# Mutating a minibinder against a heavy metal-binding domain

The surface this binder covers combines exposed aromatic and aliphatic side chains on strands and loops with a neighbouring helix rich in charged residues. It belongs to a heavy metal-binding domain-containing protein from an Actinomycetes bacterium. The binder has 79 residues, and its interface comes from two helices and the loop between them. All structures and binding outcomes here are computed predictions, not measurements.

Target sequence: MINSPDEVTVVTTDHIVDEEIAETYGYVSSTSLSYFIVFKGRTVENSLDRAFNKIQFQAFREGADAIVGVRTHLEFQSQFLLITRVNVFMEGTMVVTKDEK

Starting binder: SPIDEFLEGVRENIEEVKAMPVYTDRHRQMKINNLNHNKAVLEYVLEKLAGDEAVEDQKAEARELIAIIEEHVAKLEAQ

Predicted complex (target, then binder):
């Protein structure tokens, strides 16, 4: 059993080491949009963190304890004044592991 | 215009961050970091457009968004 979205396990593989999947709860996805100034160099992390947090929250609300098969897609679009728009799309499959931790 | 699209995107980002639930201090800090980053980008844009009188409405909106950020960050820091 988990008590916070932070406890939802997120992996890119279709399995979790030393755990068996008891049920699948289905597809989850999220998007996030951010802007950064070219040459300032750290803004993609904020967008990734938000998208990651959003799929963890969704899994937590559904009663899942993990998300497997997670894939992340990034799209960059030049704007103006050396500003770039970053779009993040993150997706995976919500699951419940056996012996719920 | 590109500036109007940018301001719309930043406003959307701010509203998304404001709506995110807070379960732990990490979530609270992530919201603060995201909002302060938006503020920094808006301040940069205001600096670069300081002498441009054709975009006074857009500069006013950027200042409004900064005020919204500052208010919400203050609420988060008080928690």
């Amino acid at each position: 059993m988990i008590n916070s979205p932070d406890e939802v396990t997120v992996v890119t593989t279709d399995h979790i080491v030393d755990e068996e999947i008891a049920e699948t709860y289905g597809y989850v996805s999220s998007t996030s949009l951010s802007y950064f100034i070219v040459f300032k160099g750290r803004t993609v992390e904020n967008s990734l963190d938000r998208a990651f947090n959003k799929i963890q929250f969704q899994a937590f609300r559904e009663g899942a304890d993990a998300i497997v098969g997670v894939r992340t897609h990034l799209e960059f679009q030049s704007q103006f004044l050396l500003i770039t728009r970053v779009n993040v799309f993150m997706e995976g499959t919500m699951v419940v592991t056996k012996d719920e931790k | 215009s590109p500036i109007d699209e940018f301001l719309e995107g930043v406003r959307e980002n701010i509203e998304e961050v404001k709506a995110m639930p807070v379960y732990t201090d990490r979530h609270r800090q992530m919201k603060i970091n995201n909002l302060n980053h938006n503020k920094a980008v808006l301040e940069y844009v205001l600096e670069k457009l300081a002498g441009d009188e054709a975009v006074e409405d857009q500069k006013a909106e950027a200042r409004e968004l900064i005020a919204i950020i500052e208010e919400h960050v203050a609420k988060l820091e008080a928690q």

Mutations are always in the binder. Each variant is made from, and compared with, the running best, initially the starting binder.

## Arg26 to Phe, Leu49 to Tyr

Q: How do two aromatics fare on the second helix?

A: Computed binding goes down sharply. Arg26 had a salt bridge to target Asp6, and Leu49 rested on target Leu81. The variant has no reliable pose, so its contacts are unknown.

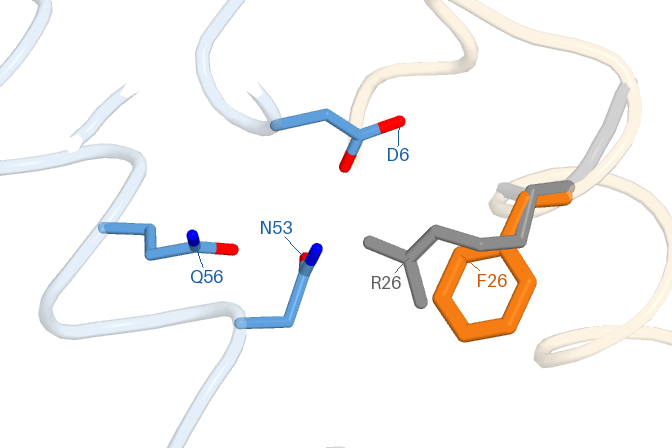
Arg26 to Phe, overlaid on the earlier pose near target Asp6 and Asn53, with the old side chain gray, the new orange and target residues blue. These views use one predicted model apiece and draw its polar contacts as dashes; the discussion ignores those that don't recur across predictions.

## Phe6 to Ala, Thr24 to Tyr, His37 to Trp, Val41 to Lys

Q: What follows from mutating both helices and the loop?

A: The predicted effect is strongly negative, and placement becomes uncertain. Phe6 and Val41 both covered target Tyr35, so a small alanine and a charged lysine may strip away hydrophobic packing. The hydrogen-bonding side chains of Thr24 and His37 are replaced too.

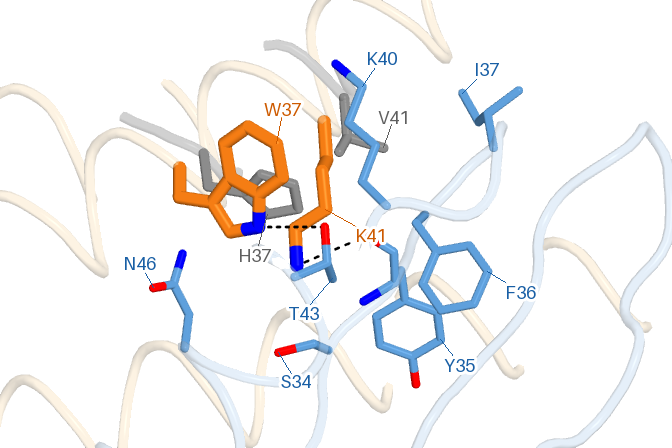
His37 to Trp and Val41 to Lys near target Tyr35, Ile37 and Thr43.

## Phe6 to Gln, Arg26 to Ser, Asn33 to Thr, Asn34 to Leu

Q: What does this mostly polar set do?

A: It underperforms badly in silico, without a dependable pose. Glutamine lacks the ring that lay against target Tyr35, Phe80 and Ile83, and leucine cannot reproduce Asn34's hydrogen bond to target Arg50. No single cause is isolated.

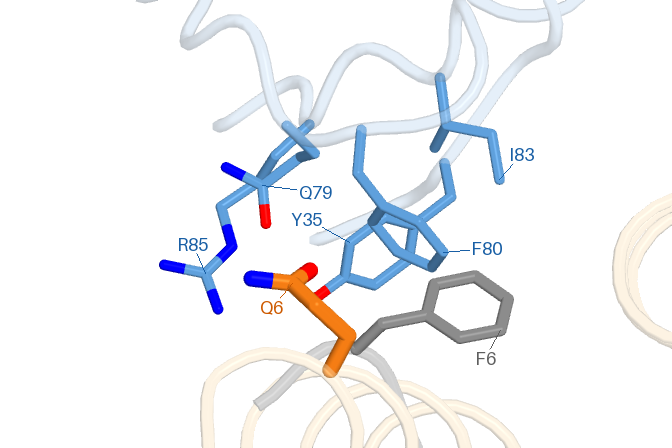
Phe6 to Gln, overlaid on the earlier pose beside target Tyr35, Phe80 and Ile83.

## Thr24 to Asp, Asn34 to Leu, His37 to Asn, Lys48 to Pro

Q: How do these loop and second-helix mutations fare?

A: The modelled interface deteriorates greatly. Binder positions 24, 26 and 27 all lose polar bonds to target Asp6, Leu34 touches target Arg50 without hydrogen bonding, and Asn37 only grazes the surface. Proline may also strain the helix.

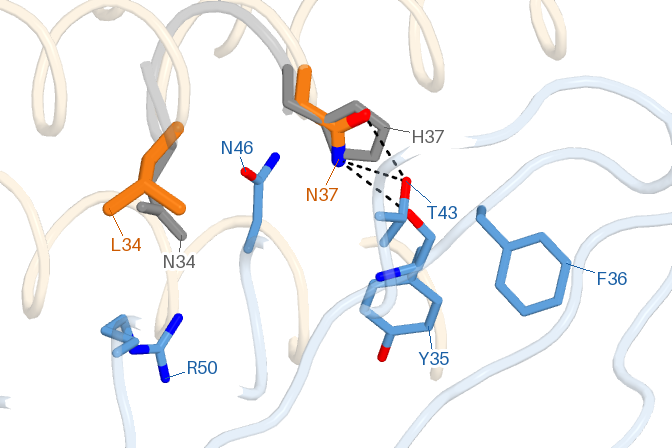
His37 to Asn and Asn34 to Leu near target Thr43, Asn46 and Arg50.

## Phe6 to Val, Asn13 to Pro, Val45 to Asn, Lys48 to Leu

Q: What happens with two mutations in each helix?

A: Computed binding drops steeply, and no trustworthy pose emerges. Phe6 and Val45 both met target Phe80, and Asn13 hydrogen-bonded to the target backbone at Leu33. Less hydrophobic cover and a helix-breaking proline are plausible causes.

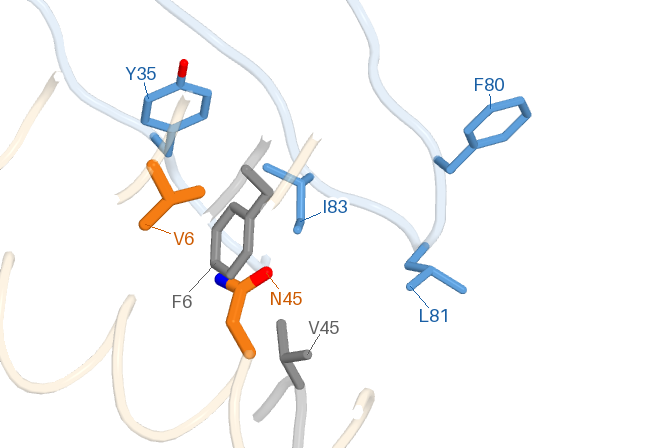
Phe6 to Val and Val45 to Asn near target Tyr35 and Phe80.

## Glu16 to Lys, Tyr44 to Gly

Q: What comes of reversing a charge and removing a ring?

A: The predicted effect is large and negative. The first helix loses Glu16's salt bridges to target Arg50 and Lys54. On the second, Tyr44 lay against target Ile37, Leu81 and Ile83 and hydrogen-bonded to the Leu81 backbone, whereas glycine only brushes Ile37.

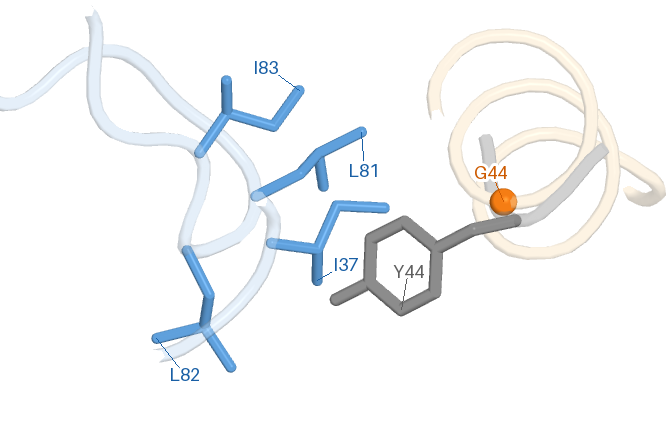
Tyr44 to Gly beside target Ile37, Leu81 and Ile83.

## Glu5 to Met, Glu16 to Asp

Q: How does the first helix take these mutations?

A: Computed binding is essentially unchanged, and the running best stays. Position 5 hardly meets the target either way. Asp16 keeps both salt bridges, suggesting that charge matters more than length here.

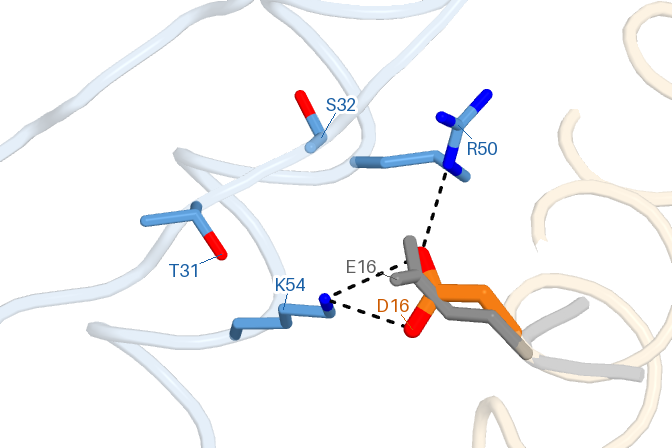
Glu16 to Asp beside target Arg50 and Lys54.

## Phe6 to Asp, Thr24 to Ile, Tyr44 to Met, Lys48 to His

Q: What follows when these contact residues change together?

A: The variant underperforms heavily in silico. Asp6 in the binder misses target Phe80 and Ile83, Met44 retains only target Ile37, and His48 leaves target Leu81. Ile24 also gives up a hydrogen bond, though the thinner hydrophobic packing may matter more.

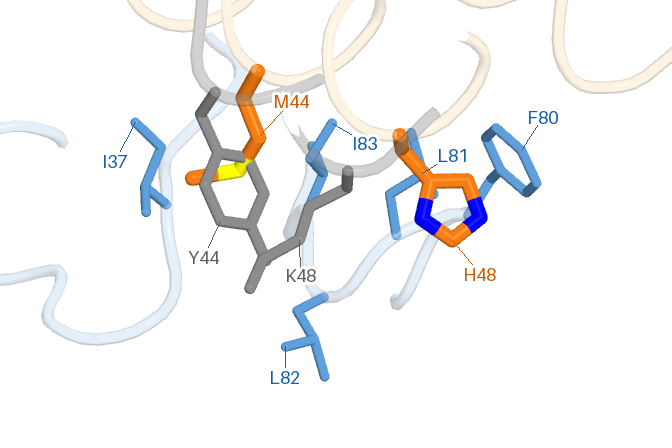
Tyr44 to Met and Lys48 to His near target Ile37 and Leu81.

## Gly9 to Val, Arg26 to Tyr, Asn33 to Arg, Asn34 to Asp

Q: How does this mix of size and charge mutations fare?

A: The modelled interface improves, and this becomes the running best. Val9 settles against target Leu33 and Tyr35, which glycine scarcely reached. Tyr26 trades the salt bridge with target Asp6 for packing and a hydrogen bond at target Asn53. Asp34 turns a hydrogen bond with target Arg50 into a salt bridge, while Arg33 makes only light contact. The credit cannot be divided.

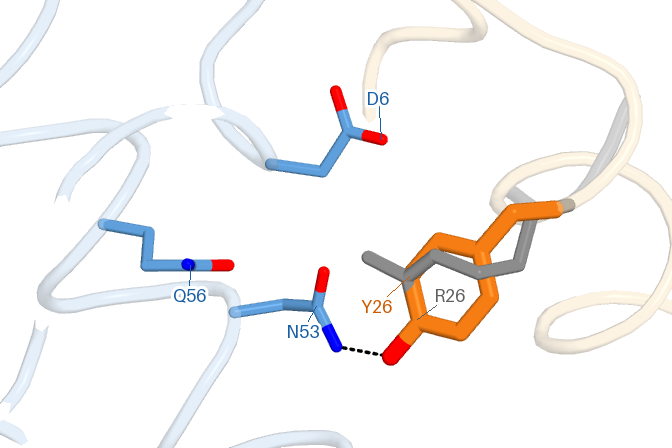
Arg26 to Tyr near target Asp6 and Asn53.

## Phe6 to Tyr, Tyr44 to Leu

Q: What if one helix gains a tyrosine and the other loses one?

A: Computed binding goes far down. Tyr6 keeps its contacts with target Tyr35 and Phe80, but Leu44 reaches only target Ile37, making it the likelier cause. Glu16 also loses its salt bridge to target Arg50.

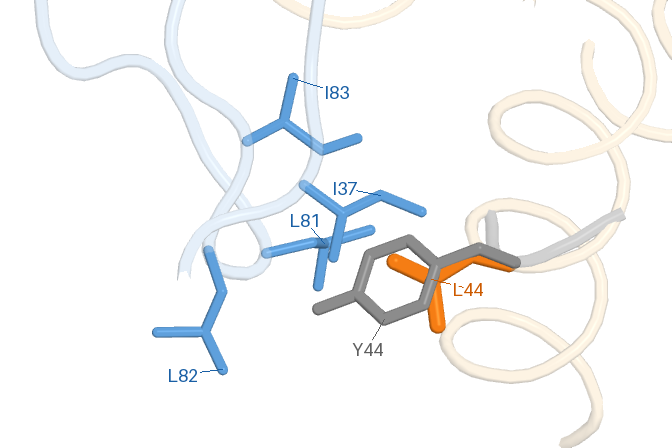
Tyr44 to Leu beside target Ile37, Leu81 and Ile83.

## Glu16 to Lys, Tyr23 to Phe

Q: What does a charge reversal do alongside hydroxyl removal?

A: The modelled interface deteriorates severely. Lys16 has no lasting contact, probably because target Arg50 and Lys54 repel it. In the loop, Phe23 keeps target Pro5 and Phe57 but loses Ser4 and Phe60.

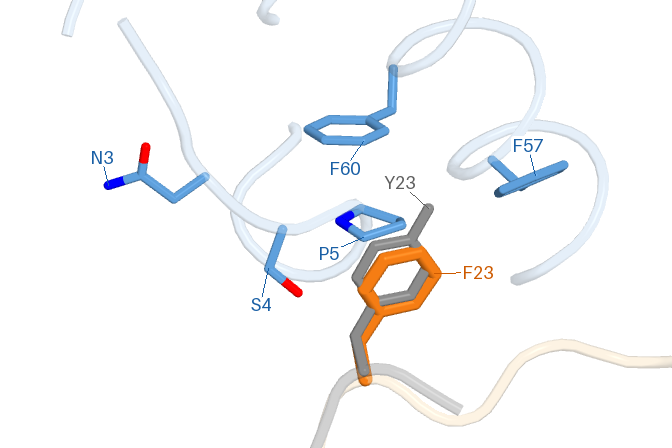
Tyr23 to Phe near target Pro5, Phe57 and Phe60.

## Phe6 to Tyr, Ala40 to Glu

Q: What comes of adding a hydroxyl and an acid?

A: The variant outperforms in silico and becomes the running best. Glu40, replacing an alanine that hardly touched the target, forms a salt bridge with target Lys40 and probably supplies the gain. Tyr6 keeps the same partners, and binder Pro2 now meets target Phe80.

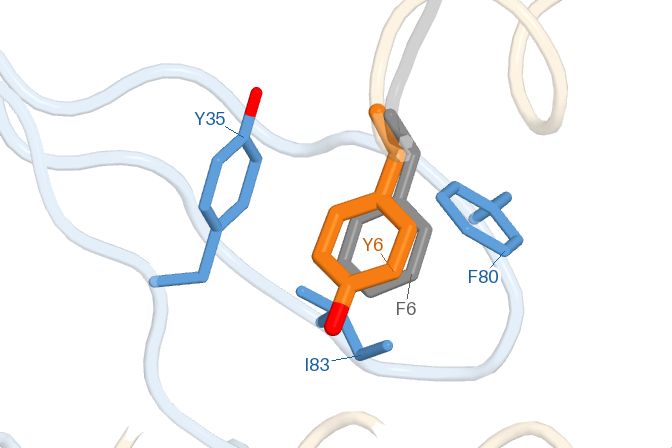
Phe6 to Tyr beside target Tyr35, Phe80 and Ile83.

## Pro2 to Phe, Val10 to Ala, Glu40 to Asp, Tyr44 to Phe

Q: How do one larger and three smaller side chains fare?

A: The predicted effect is negative. Phe2 still meets target Phe80, but Ala10 loses target Tyr35, and Asp40 seems too short to reach target Lys40. Phe44 lacks the hydroxyl for the bond to the target's Leu81 backbone.

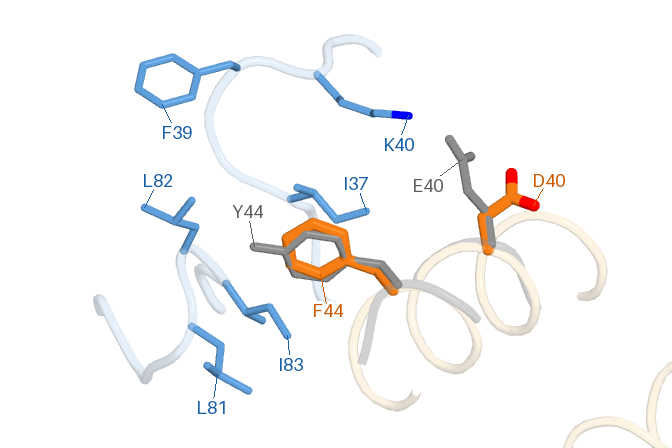
Tyr44 to Phe and Glu40 to Asp near target Lys40 and Leu81.

## Glu16 to Gln, Tyr44 to Arg

Q: What happens as the binder becomes more positively charged?

A: Computed binding falls a long way. Gln16 offers a hydrogen bond to target Lys54 in place of the salt bridges. Arg44 loses most of tyrosine's packing and brings a like charge close to target Lys40.

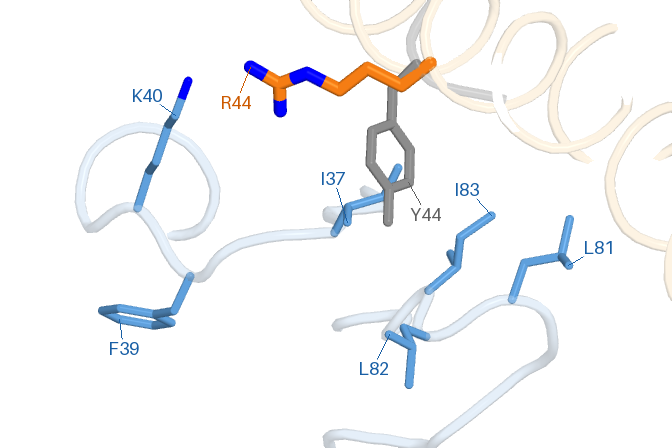
Tyr44 to Arg near target Ile37 and Lys40.

## Asn13 to Asp, Asp34 to Glu, Tyr44 to Met, Val45 to Trp

Q: What do these acidic and hydrophobic replacements do?

A: The variant underperforms by a wide margin in silico and cannot be placed reliably. Methionine cannot supply Tyr44's hydrogen bond, and tryptophan may crowd target Phe80, which Val45 touched. Both explanations are tentative.

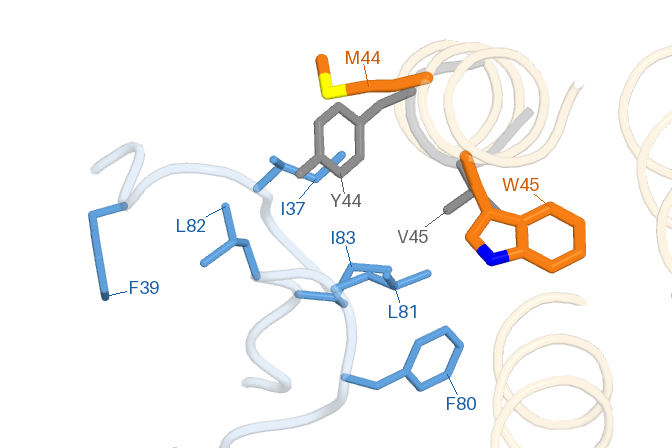
Tyr44 to Met and Val45 to Trp near target Phe80 and Leu81.

## Tyr23 to His, Tyr44 to Phe

Q: How do other rings fare in place of two tyrosines?

A: The modelled interface deteriorates. His23 loses target Phe60. Phe44 keeps target Ile37, Phe39 and Ile83 but loses both packing and the hydrogen bond at Leu81, suggesting that the ring does only part of tyrosine's job.

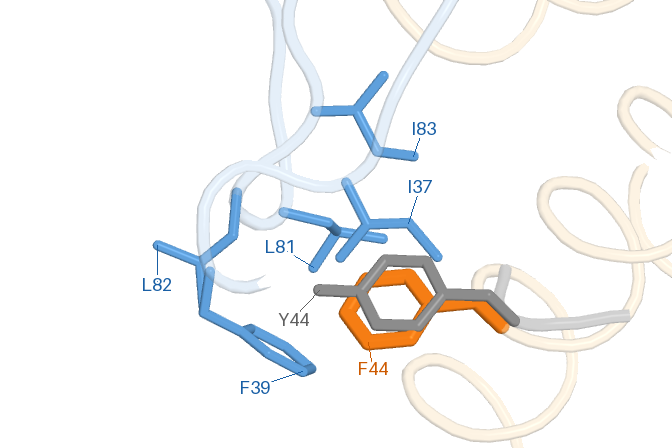
Tyr44 to Phe beside target Ile37, Phe39, Leu81 and Ile83.

## Pro2 to His, Leu49 to Arg

Q: What do polar residues do near the hydrophobic patch?

A: Computed binding goes down. His2 still touches target Phe80, but Arg49 only skims target Leu81, which leucine covered. Tyr6 gains contacts while Ile3, Val10 and Val17 lose theirs, hinting that the binder's first helix shifts.

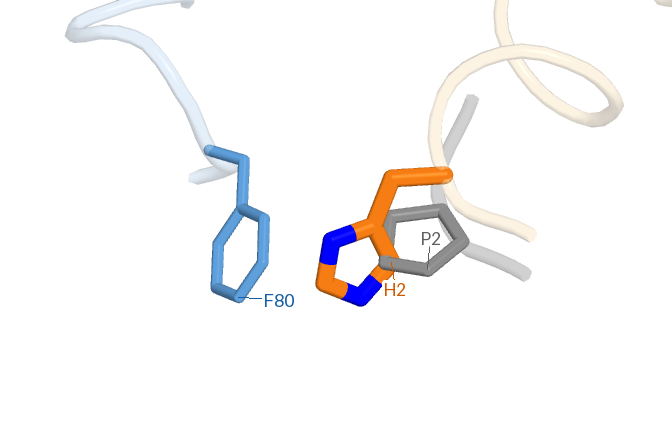
Pro2 to His beside target Phe80.

## Glu16 to Leu, Val17 to Ile, Asp34 to Asn, Leu49 to Ile

Q: What follows when two acids go and two aliphatic residues change shape?

A: The predicted effect is strongly negative, leaving the pose unresolved. Glu16 and Asp34 both paired with target Arg50, so losing their charges seems a likelier cause than the conservative isoleucine mutations.

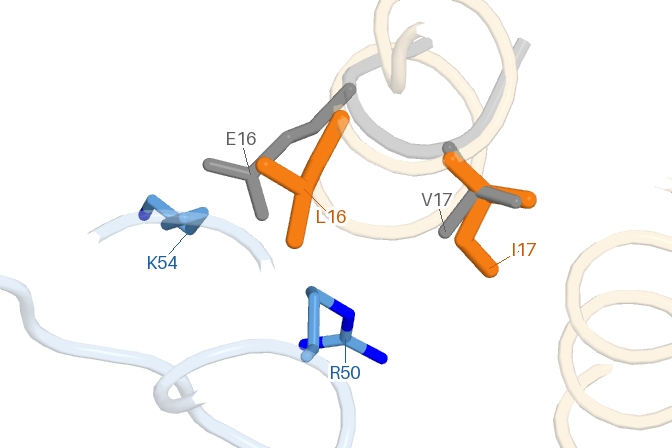
Glu16 to Leu and Val17 to Ile, overlaid on the earlier pose near target Arg50 and Lys54.

## Met30 to Thr, His37 to Thr

Q: How do two threonines fare on the second helix?

A: Computed binding goes up, giving a new running best. Thr37 hydrogen-bonds to target Asn46, replacing histidine's bond to the target's Tyr35 backbone. Thr30 largely withdraws from target Asp49 and Asn53. With gains and losses elsewhere too, the contacts do not clearly explain the result.

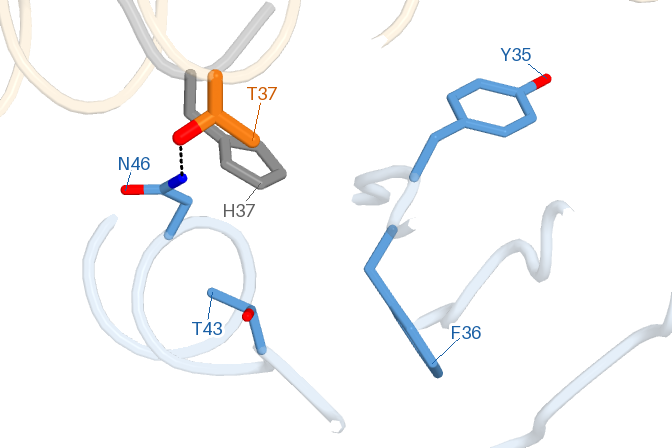
His37 to Thr near target Tyr35, Thr43 and Asn46.

## The resulting design

This last variant is the overall best, far ahead of the start in predicted binding and with a confidently modelled interface. It carries Phe6 to Tyr, Gly9 to Val, Arg26 to Tyr, Met30 to Thr, Asn33 to Arg, Asn34 to Asp, His37 to Thr and Ala40 to Glu.

Final binder: SPIDEYLEVVRENIEEVKAMPVYTDYHRQTKIRDLNTNKEVLEYVLEKLAGDEAVEDQKAEARELIAIIEEHVAKLEAQ

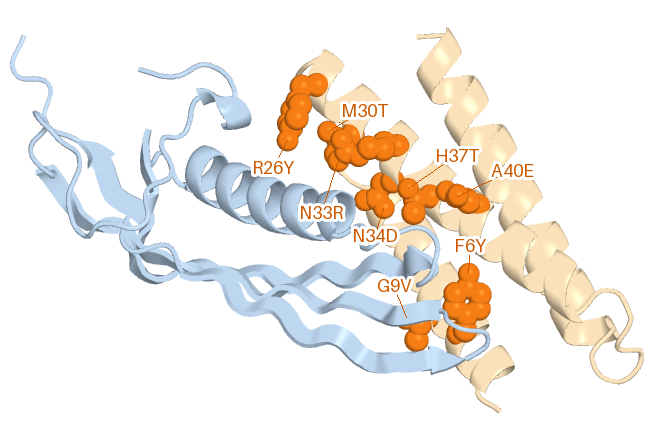
The final complex, target pale blue and binder pale orange, with side chains that differ from the start as orange spheres.

## What the target wants

On the hydrophobic patch, the predictions favor an aromatic at binder position 6 against target Tyr35 and Phe80, supported by aliphatic residues at 9, 41, 45 and 49. They favor tyrosine at 44, which combines packing with a bond to the target's Leu81 backbone, and at 23, against target Pro5, Phe57 and Phe60.

Around the target's basic residues they favor acids: Glu or Asp at 16 for Arg50 and Lys54, Asp at 34 for Arg50, and Glu at 40 for Lys40. In the final model, binder Arg33 also pairs with target Glu45 and Asp49, while Tyr26 and Thr37 hydrogen-bond to target Asn53 and Asn46.

Although mutations always came in groups, the predictions consistently disfavor variants that remove the acid at 16, replace Tyr44, lose the ring at 6 or put proline within a helix.